Engineer: The target is an acyl carrier protein from Paraburkholderia: MADASTVFEFIQNMIVEIKDLEPSEIQQETSIDELGLDSLDYVEIQVGVKREFGVALSPALFEKQIRTLGQLCTYIGTAAATQEA

The starting nanobody, numbered sequentially like the target, is: QVQLVESGGGLAKPGGSLRLSCVATGTSYEKFIRGWYRQAPGKDRELVAEIFSSGRTKYADSVKGRFTISRDDAKNAVYLQMSDLKSEDTAVYYCNILVWELGESPSELVLYWGQGTRVTVSS

This is the structural model for those sequences.
Amino acid sequence: MADASTVFEFIQNMIVEIKDLEPSEIQQETSIDELGLDSLDYVEIQVGVKREFGVALSPALFEKQIRTLGQLCTYIGTAAATQEA
Amino acid sequence: QVQLVESGGGLAKPGGSLRLSCVATGTSYEKFIRGWYRQAPGKDRELVAEIFSSGRTKYADSVKGRFTISRDDAKNAVYLQMSDLKSEDTAVYYCNILVWELGESPSELVLYWGQGTRVTVSS
């Protein structure tokens, strides 16, 4: 079972490796749009999230409710807990 | 499934212009990101430009101010207007589209690539 902070550390590590950013540049309140992710980055993130947490990402969540990394990580943690049940 | 058909590549002189086009076909998907990558001989494929479903755009630093990405959703097309071409722009240019395939469970992002169109810029 993954809580939001565990999910955040995993996502932060992925983004650090993908974008060659410093961990301090990647915070809970960081806007996903401001990270400069391209289509290859999104595929890699999806693969990692699916492998680690069993969670699929939905376009509706990116367009309607999820704007920050903290929001994304909360969604992933909640979805992972539901699927493990 | 999605098929991508690129056109518009060719030979240009430095300072010249080319316009690449990419038309996507297929059904049962929702578009998220469309764009152009390029691969020069001996190098990794690199981002050139992308346009998101929201209309936001992203460009590689090396092409900012010279290249413009645009779209025509009625034609399911994305375009790359290349101006002020340089020899370092020589590469195979690949159209791509990142989609959410409808009807999949669980839903997931799928990336499709075109076959590539060659752009050569030489003096």

Analyst: All structures and outcomes here are computed rather than measured, with each effect judged by comparing predicted interfaces.

Engineer: The first trial makes N96S and S107K in the binder's CDR3. How does it fare?

Analyst: It ranks higher than the start and becomes the current lead. Binder N96 loses its hydrogen bond to target S39, and binder I33 and Y37 also lose contacts with that serine. Position 107 goes from grazing the target to resting a lysine against its P59. The longer side chain may outweigh the losses, but neither mutation is tested alone.

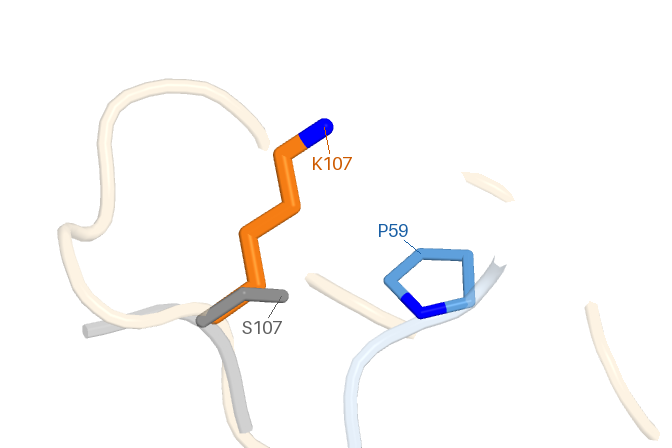
S107K is shown near target P59, with the old side chain gray, the new one orange and target residues blue. These views use one predicted model apiece and draw its polar contacts as dashes; the text follows the consensus of the predictions, so the two can differ.

Engineer: What about I33V in CDR1 with L109I in CDR3?

Analyst: The pair comes out far behind in the prediction, with no reliable pose. In the current lead, binder I33 lies against target Y42, while binder L109 touches target Q46 and L57 and hydrogen-bonds to Q46 through its backbone. Both swaps preserve hydrophobicity, so length or branching may matter at one or both sites.

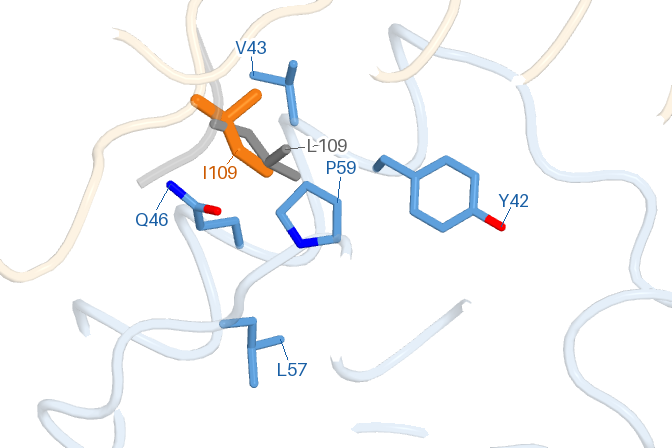
L109I is shown with target Y42, V43, Q46, L57 and P59.

Engineer: And G103S with E108L, both in CDR3?

Analyst: That ranks lower. Binder 103 has no lasting target contact either way. Binder E108 forms a salt bridge with target K50 and leans on Q46, whereas leucine only brushes Q46. Binder L98 gains target Y42, but binder F32 loses target F62 and E63. The missing charge pair is a plausible cause.

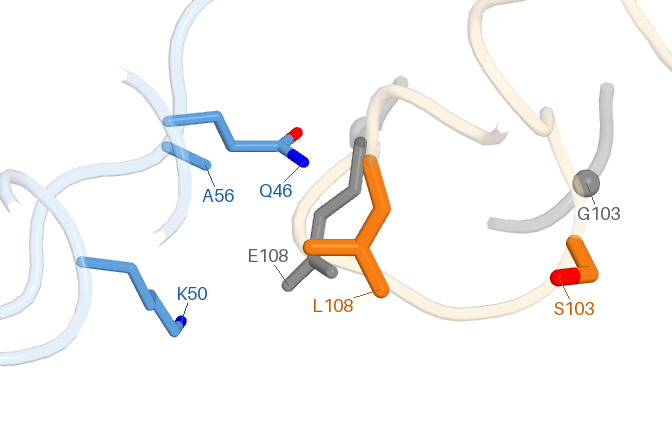
E108L and G103S are shown with target Q46, K50 and A56.

Engineer: Next come E30A, R56E, K107L and L109P, across all the CDRs.

Analyst: They rank much lower, and the model cannot place the binder with confidence. In the current lead, binder E30 and K107 touch target P59. R56E turns the salt-bridge partner of target D33 into a like charge, and proline at binder 109 lacks the backbone NH and could disrupt the bond to target Q46. Any of these might contribute.

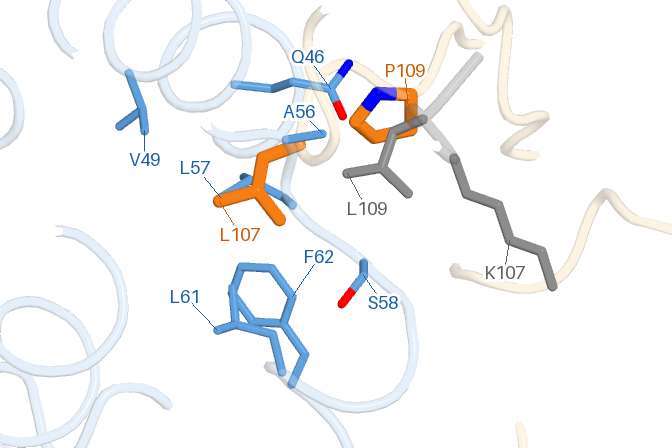
K107L and L109P are overlaid on the earlier pose, near target Q46, A56, L57 and F62.

Engineer: What does E108L do alone?

Analyst: It comes out behind in the prediction. The salt bridge to target K50 disappears, leucine merely skims target Q46 and A56, and binder F32 again loses target E63. In this background, an acid seems to suit the nearby lysine better than a hydrocarbon does.

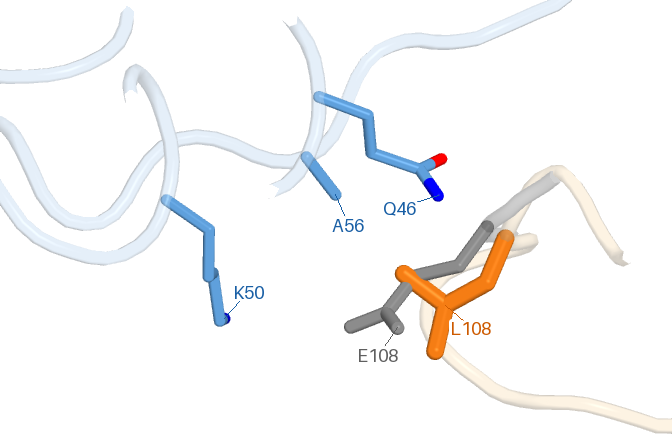
E108L is shown with target Q46, K50 and A56.

Engineer: Suppose CDR3 takes W100Y and K107V.

Analyst: The design ranks far lower. Binder W100 hydrogen-bonds to the backbone of target L57 and covers S58 and P59. Tyrosine loses that bond and sits against P59 and A60. Valine at 107 hardly reaches P59, and binder F32 loses target F62. The smaller side chains probably cover this patch less well.

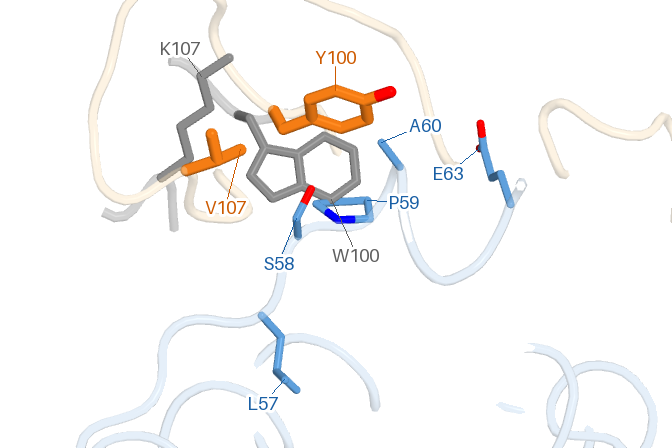
W100Y and K107V are shown with target L57, S58, P59, A60 and E63.

Engineer: How about K58I in CDR2, with L102I, P106S and E108L in CDR3?

Analyst: This set comes out ahead in the prediction and becomes the current lead. Binder K58 hydrogen-bonds to the backbone of target G36 but sits near a like charge, target K19. Isoleucine gives up both and rests on target D38, while binder R56 gains a bond to the backbone of target D33. Binder 102 stays out of contact, 106 loses target A56, and 108 loses its salt bridge.

Since E108L alone ranks lower in the previous background, the other mutations presumably compensate. Relief of repulsion at 58 is a candidate, though it is not isolated.

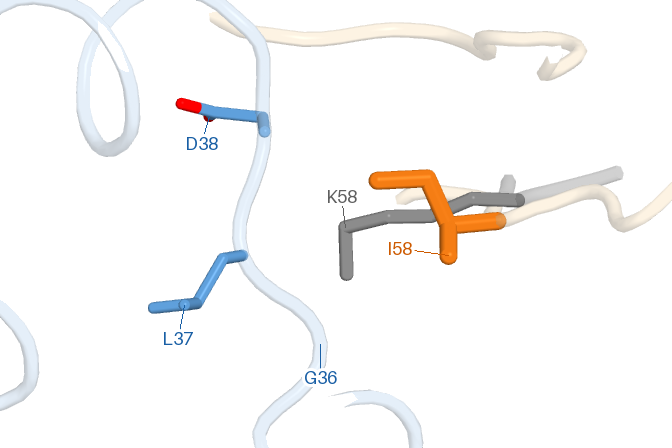
K58I is shown with target G36, L37 and D38.

Engineer: Now G103S by itself?

Analyst: It ranks higher, so serine is carried into the current lead. Neither residue keeps a contact with the target, so contacts do not explain the gain. Serine may restrain CDR3 more than flexible glycine does.

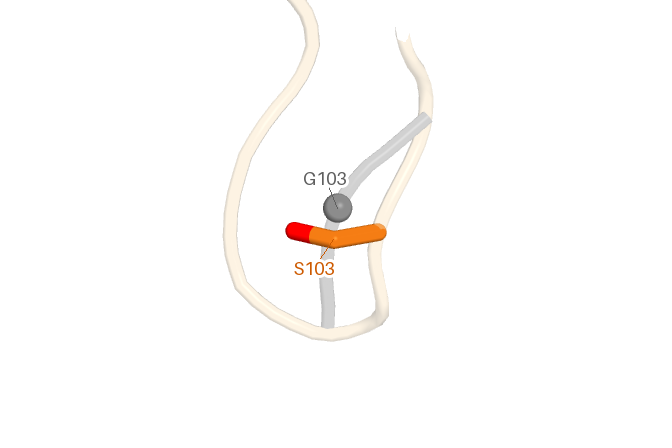
G103S is shown, with no target residue close enough to draw.

Engineer: What happens with F32L in CDR1, E50K and F52V in CDR2, and L108E in CDR3?

Analyst: They fall far behind in the prediction and yield no trustworthy pose. In the current lead, binder F32 spans target Y42, P59, F62 and E63, and binder F52 also meets Y42. Binder E50 hydrogen-bonds to target S39, including its backbone. Losing the rings and that acceptor could swamp any benefit from restoring glutamate at 108, where leucine barely reaches target Q46.

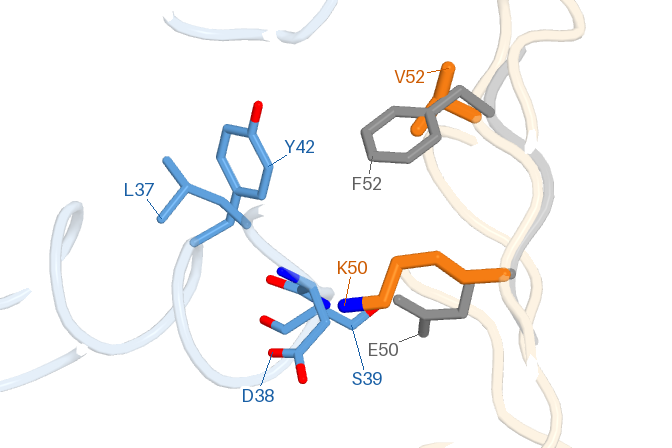
E50K and F52V are overlaid on the earlier pose, near target L37, D38, S39 and Y42.

Engineer: And E30F and I33L in CDR1, with L98Y and L109V in CDR3?

Analyst: The combination ranks much lower, without a dependable pose. Each replaced residue touches the target: E30 at P59, I33 at Y42, L98 at S39, and L109 at Q46 and P59. Added rings may crowd the interface and valine may fall short, but the effects cannot be separated.

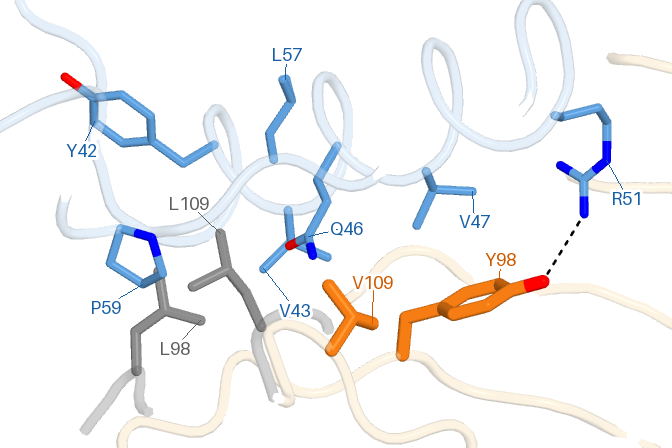
L109V and L98Y are shown with target residues including Y42, V43, Q46 and P59.

Engineer: Take S53K in CDR2 with W100V in CDR3.

Analyst: That comes out far behind, and the predicted pose moves. Binder 53 loses its hydrogen bond to target E63, and the lysine only grazes E44. Binder 100 leaves target L57, S58 and P59 for L40 and V43, while binder F32 and L109 also lose P59. The original residues may help set the binder's orientation.

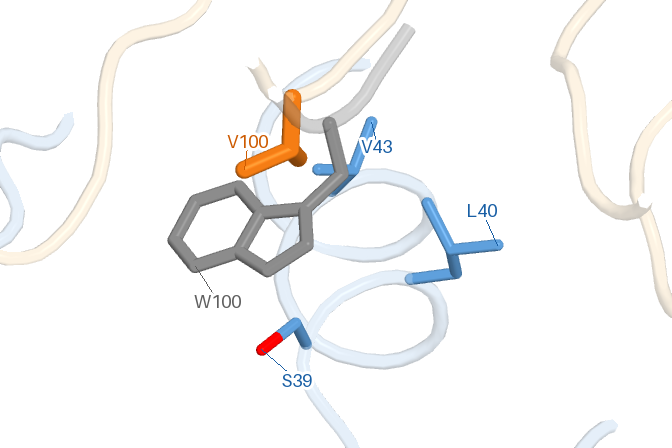
W100V is shown with target S39, L40 and V43, the old binder overlaid on the new pose.

Engineer: What of F32Y and I33E in CDR1, S54G in CDR2 and L111V in CDR3?

Analyst: They rank far lower, and no convincing pose emerges. The mutations add a hydroxyl to binder F32's broadly engaged ring, put a charge beside target Y42, and shorten the leucine lying on target S39 and L40. Binder S54 only brushes target E63, so disturbed hydrophobic packing seems the likelier explanation.

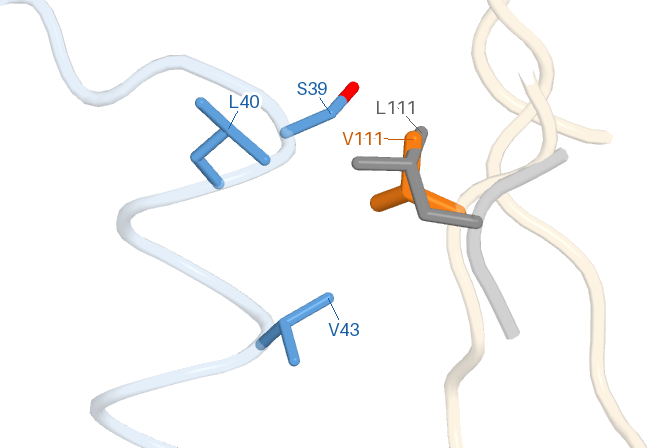
L111V is shown with target S39, L40 and V43.

Engineer: Then I33M in CDR1 with R56L in CDR2?

Analyst: The prediction puts it far behind. Methionine keeps target Y42 and adds D38 and S39, and binder W100 and K107 gain target F62 and P59 respectively. But leucine at 56, though still touching target D33, loses the salt bridge and hydrogen bond. Binder F32 loses target P59 and E63, and binder S53 loses its bond to E63. The new packing apparently cannot replace those interactions.

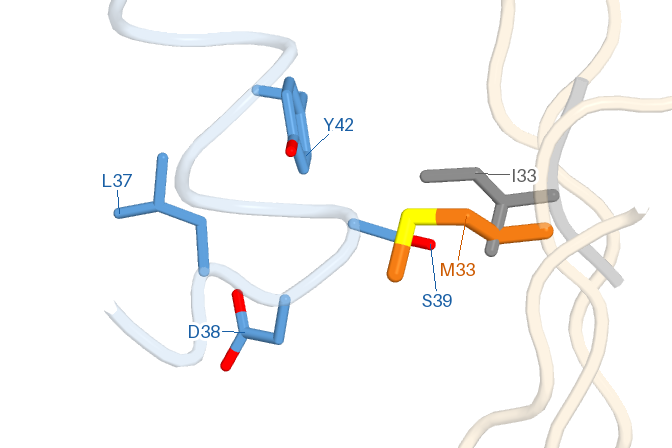
I33M is shown with target L37, D38, S39 and Y42.

Engineer: How does E30L do alone in CDR1?

Analyst: It ranks much lower. Leucine touches target P59 just as glutamate does, so the direct contact explains little. Binder F32 and L109 both lose P59, which suggests that position 30 influences how other residues settle there.

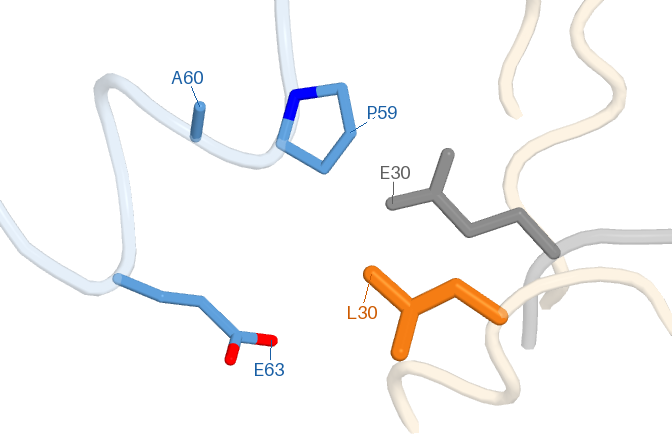
E30L is shown with target P59, A60 and E63.

Engineer: What about S53G and I58K, both in CDR2?

Analyst: The pair comes out far behind in the prediction. Glycine has no hydroxyl to bond with target E63. Lysine regains the bond to target G36 and touches L37, but returns a positive charge near target K19, while binder E50 picks up the contact with target D38. The lost bond, the repulsion or both could be responsible.

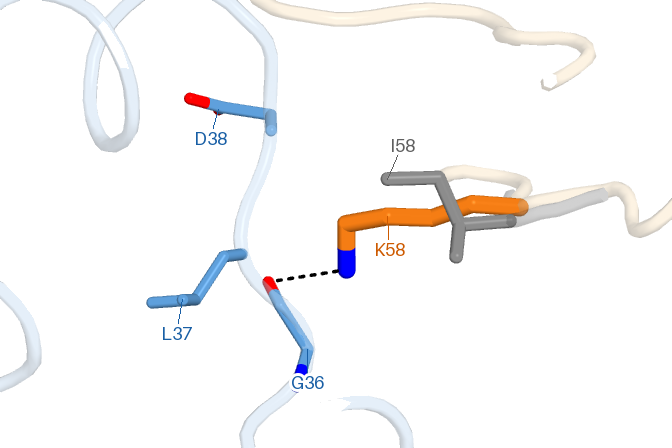
I58K is shown with target G36, L37 and D38.

Engineer: Consider I33V in CDR1, R56Y in CDR2, and S106N and L108F in CDR3.

Analyst: That ranks far lower, with a displaced pose. Valine loses target Y42, and tyrosine keeps a bond to the backbone of target D33 but no salt bridge. Asparagine gains target A56, while phenylalanine still only skims Q46. Binder F32 loses target P59 and E63, and binder I58 loses D38. The changes at 33 and 56 look the likeliest causes.

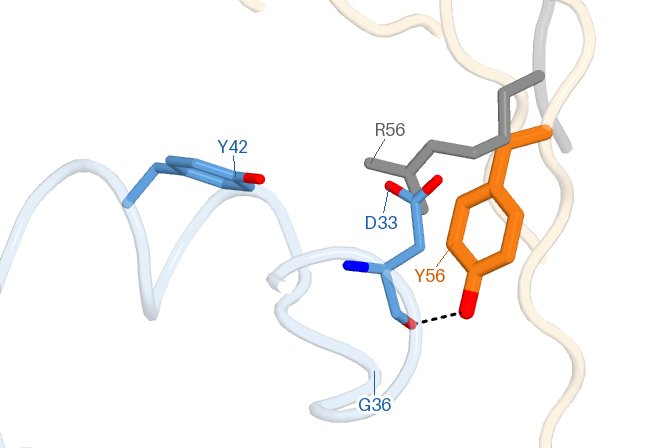
R56Y is shown with target D33, G36 and Y42.

Engineer: And S53H alone in CDR2?

Analyst: It lands far behind in the prediction, with no credible pose. Binder S53 hydrogen-bonds to target E63. Histidine can also donate a hydrogen bond, but its ring may not fit the geometry. With the glycine and lysine variants, this suggests a need for a small donor.

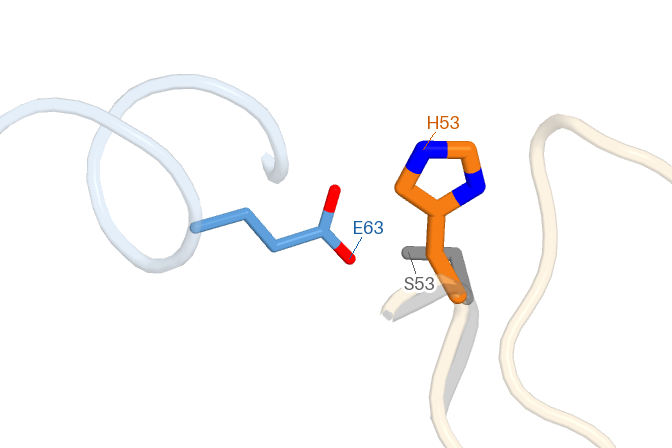
S53H is overlaid on the earlier pose, beside target E63.

Engineer: What do R56H in CDR2 and L98E in CDR3 do?

Analyst: They rank much lower, leaving the pose uncertain. Histidine is shorter than arginine and usually neutral, a poor substitute opposite target D33. Glutamate replaces the leucine against target S39, adding a charge that may be costly to bury. Either could matter.

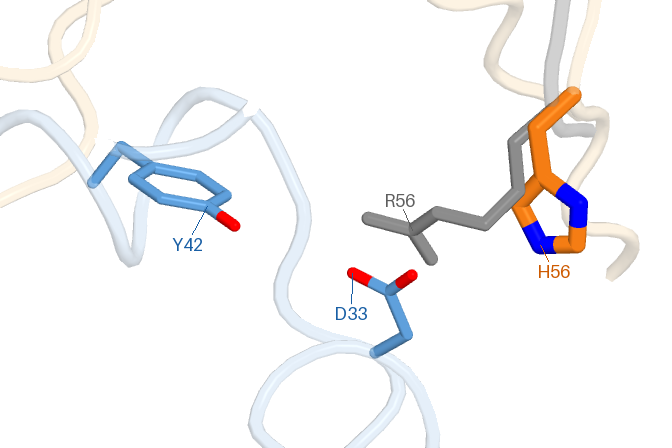
R56H is overlaid on the earlier pose, near target D33 and Y42.

Engineer: Which design is best overall?

Analyst: The one carrying K58I, N96S, L102I, G103S, P106S, S107K and E108L. It ranks far higher than the start and has a confident predicted interface, though real binding is unknown.

Its sequence is: QVQLVESGGGLAKPGGSLRLSCVATGTSYEKFIRGWYRQAPGKDRELVAEIFSSGRTIYADSVKGRFTISRDDAKNAVYLQMSDLKSEDTAVYYCSILVWEISESSKLLVLYWGQGTRVTVSS

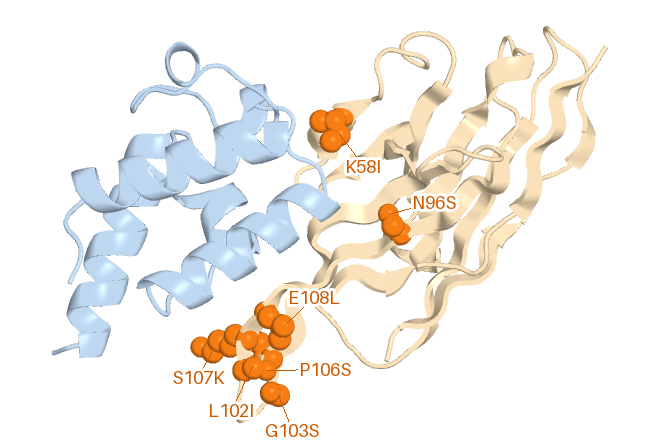
The final complex shows the target in pale blue, the binder in pale orange and the changed side chains as orange spheres.

Engineer: What does this target want from a binder?

Analyst: The predictions favor hydrophobic cover around target Y42 and P59, from aromatic binder F32, F52 and W100 and aliphatic I33 and L109. Binder L98 and L111 lie against target S39, with L111 and framework Y37 covering L40. Uncharged binder I58 and framework L47 rest on target D38.

The favored polar partners are binder R56 for target D33, an acceptor at E50 for target S39, a small donor at S53 for target E63, and the backbone of L109 for target Q46. Single mutations also support keeping E30 and choosing serine at 103, and favor glutamate over leucine at 108 in an earlier background.

The predictions argue against shrinking the aromatic residues, reshaping or charging the aliphatic contacts, removing the positive charge at 56, and placing lysine at 58 near target K19. Those warnings come from combined mutations, so each is less certain for any one position.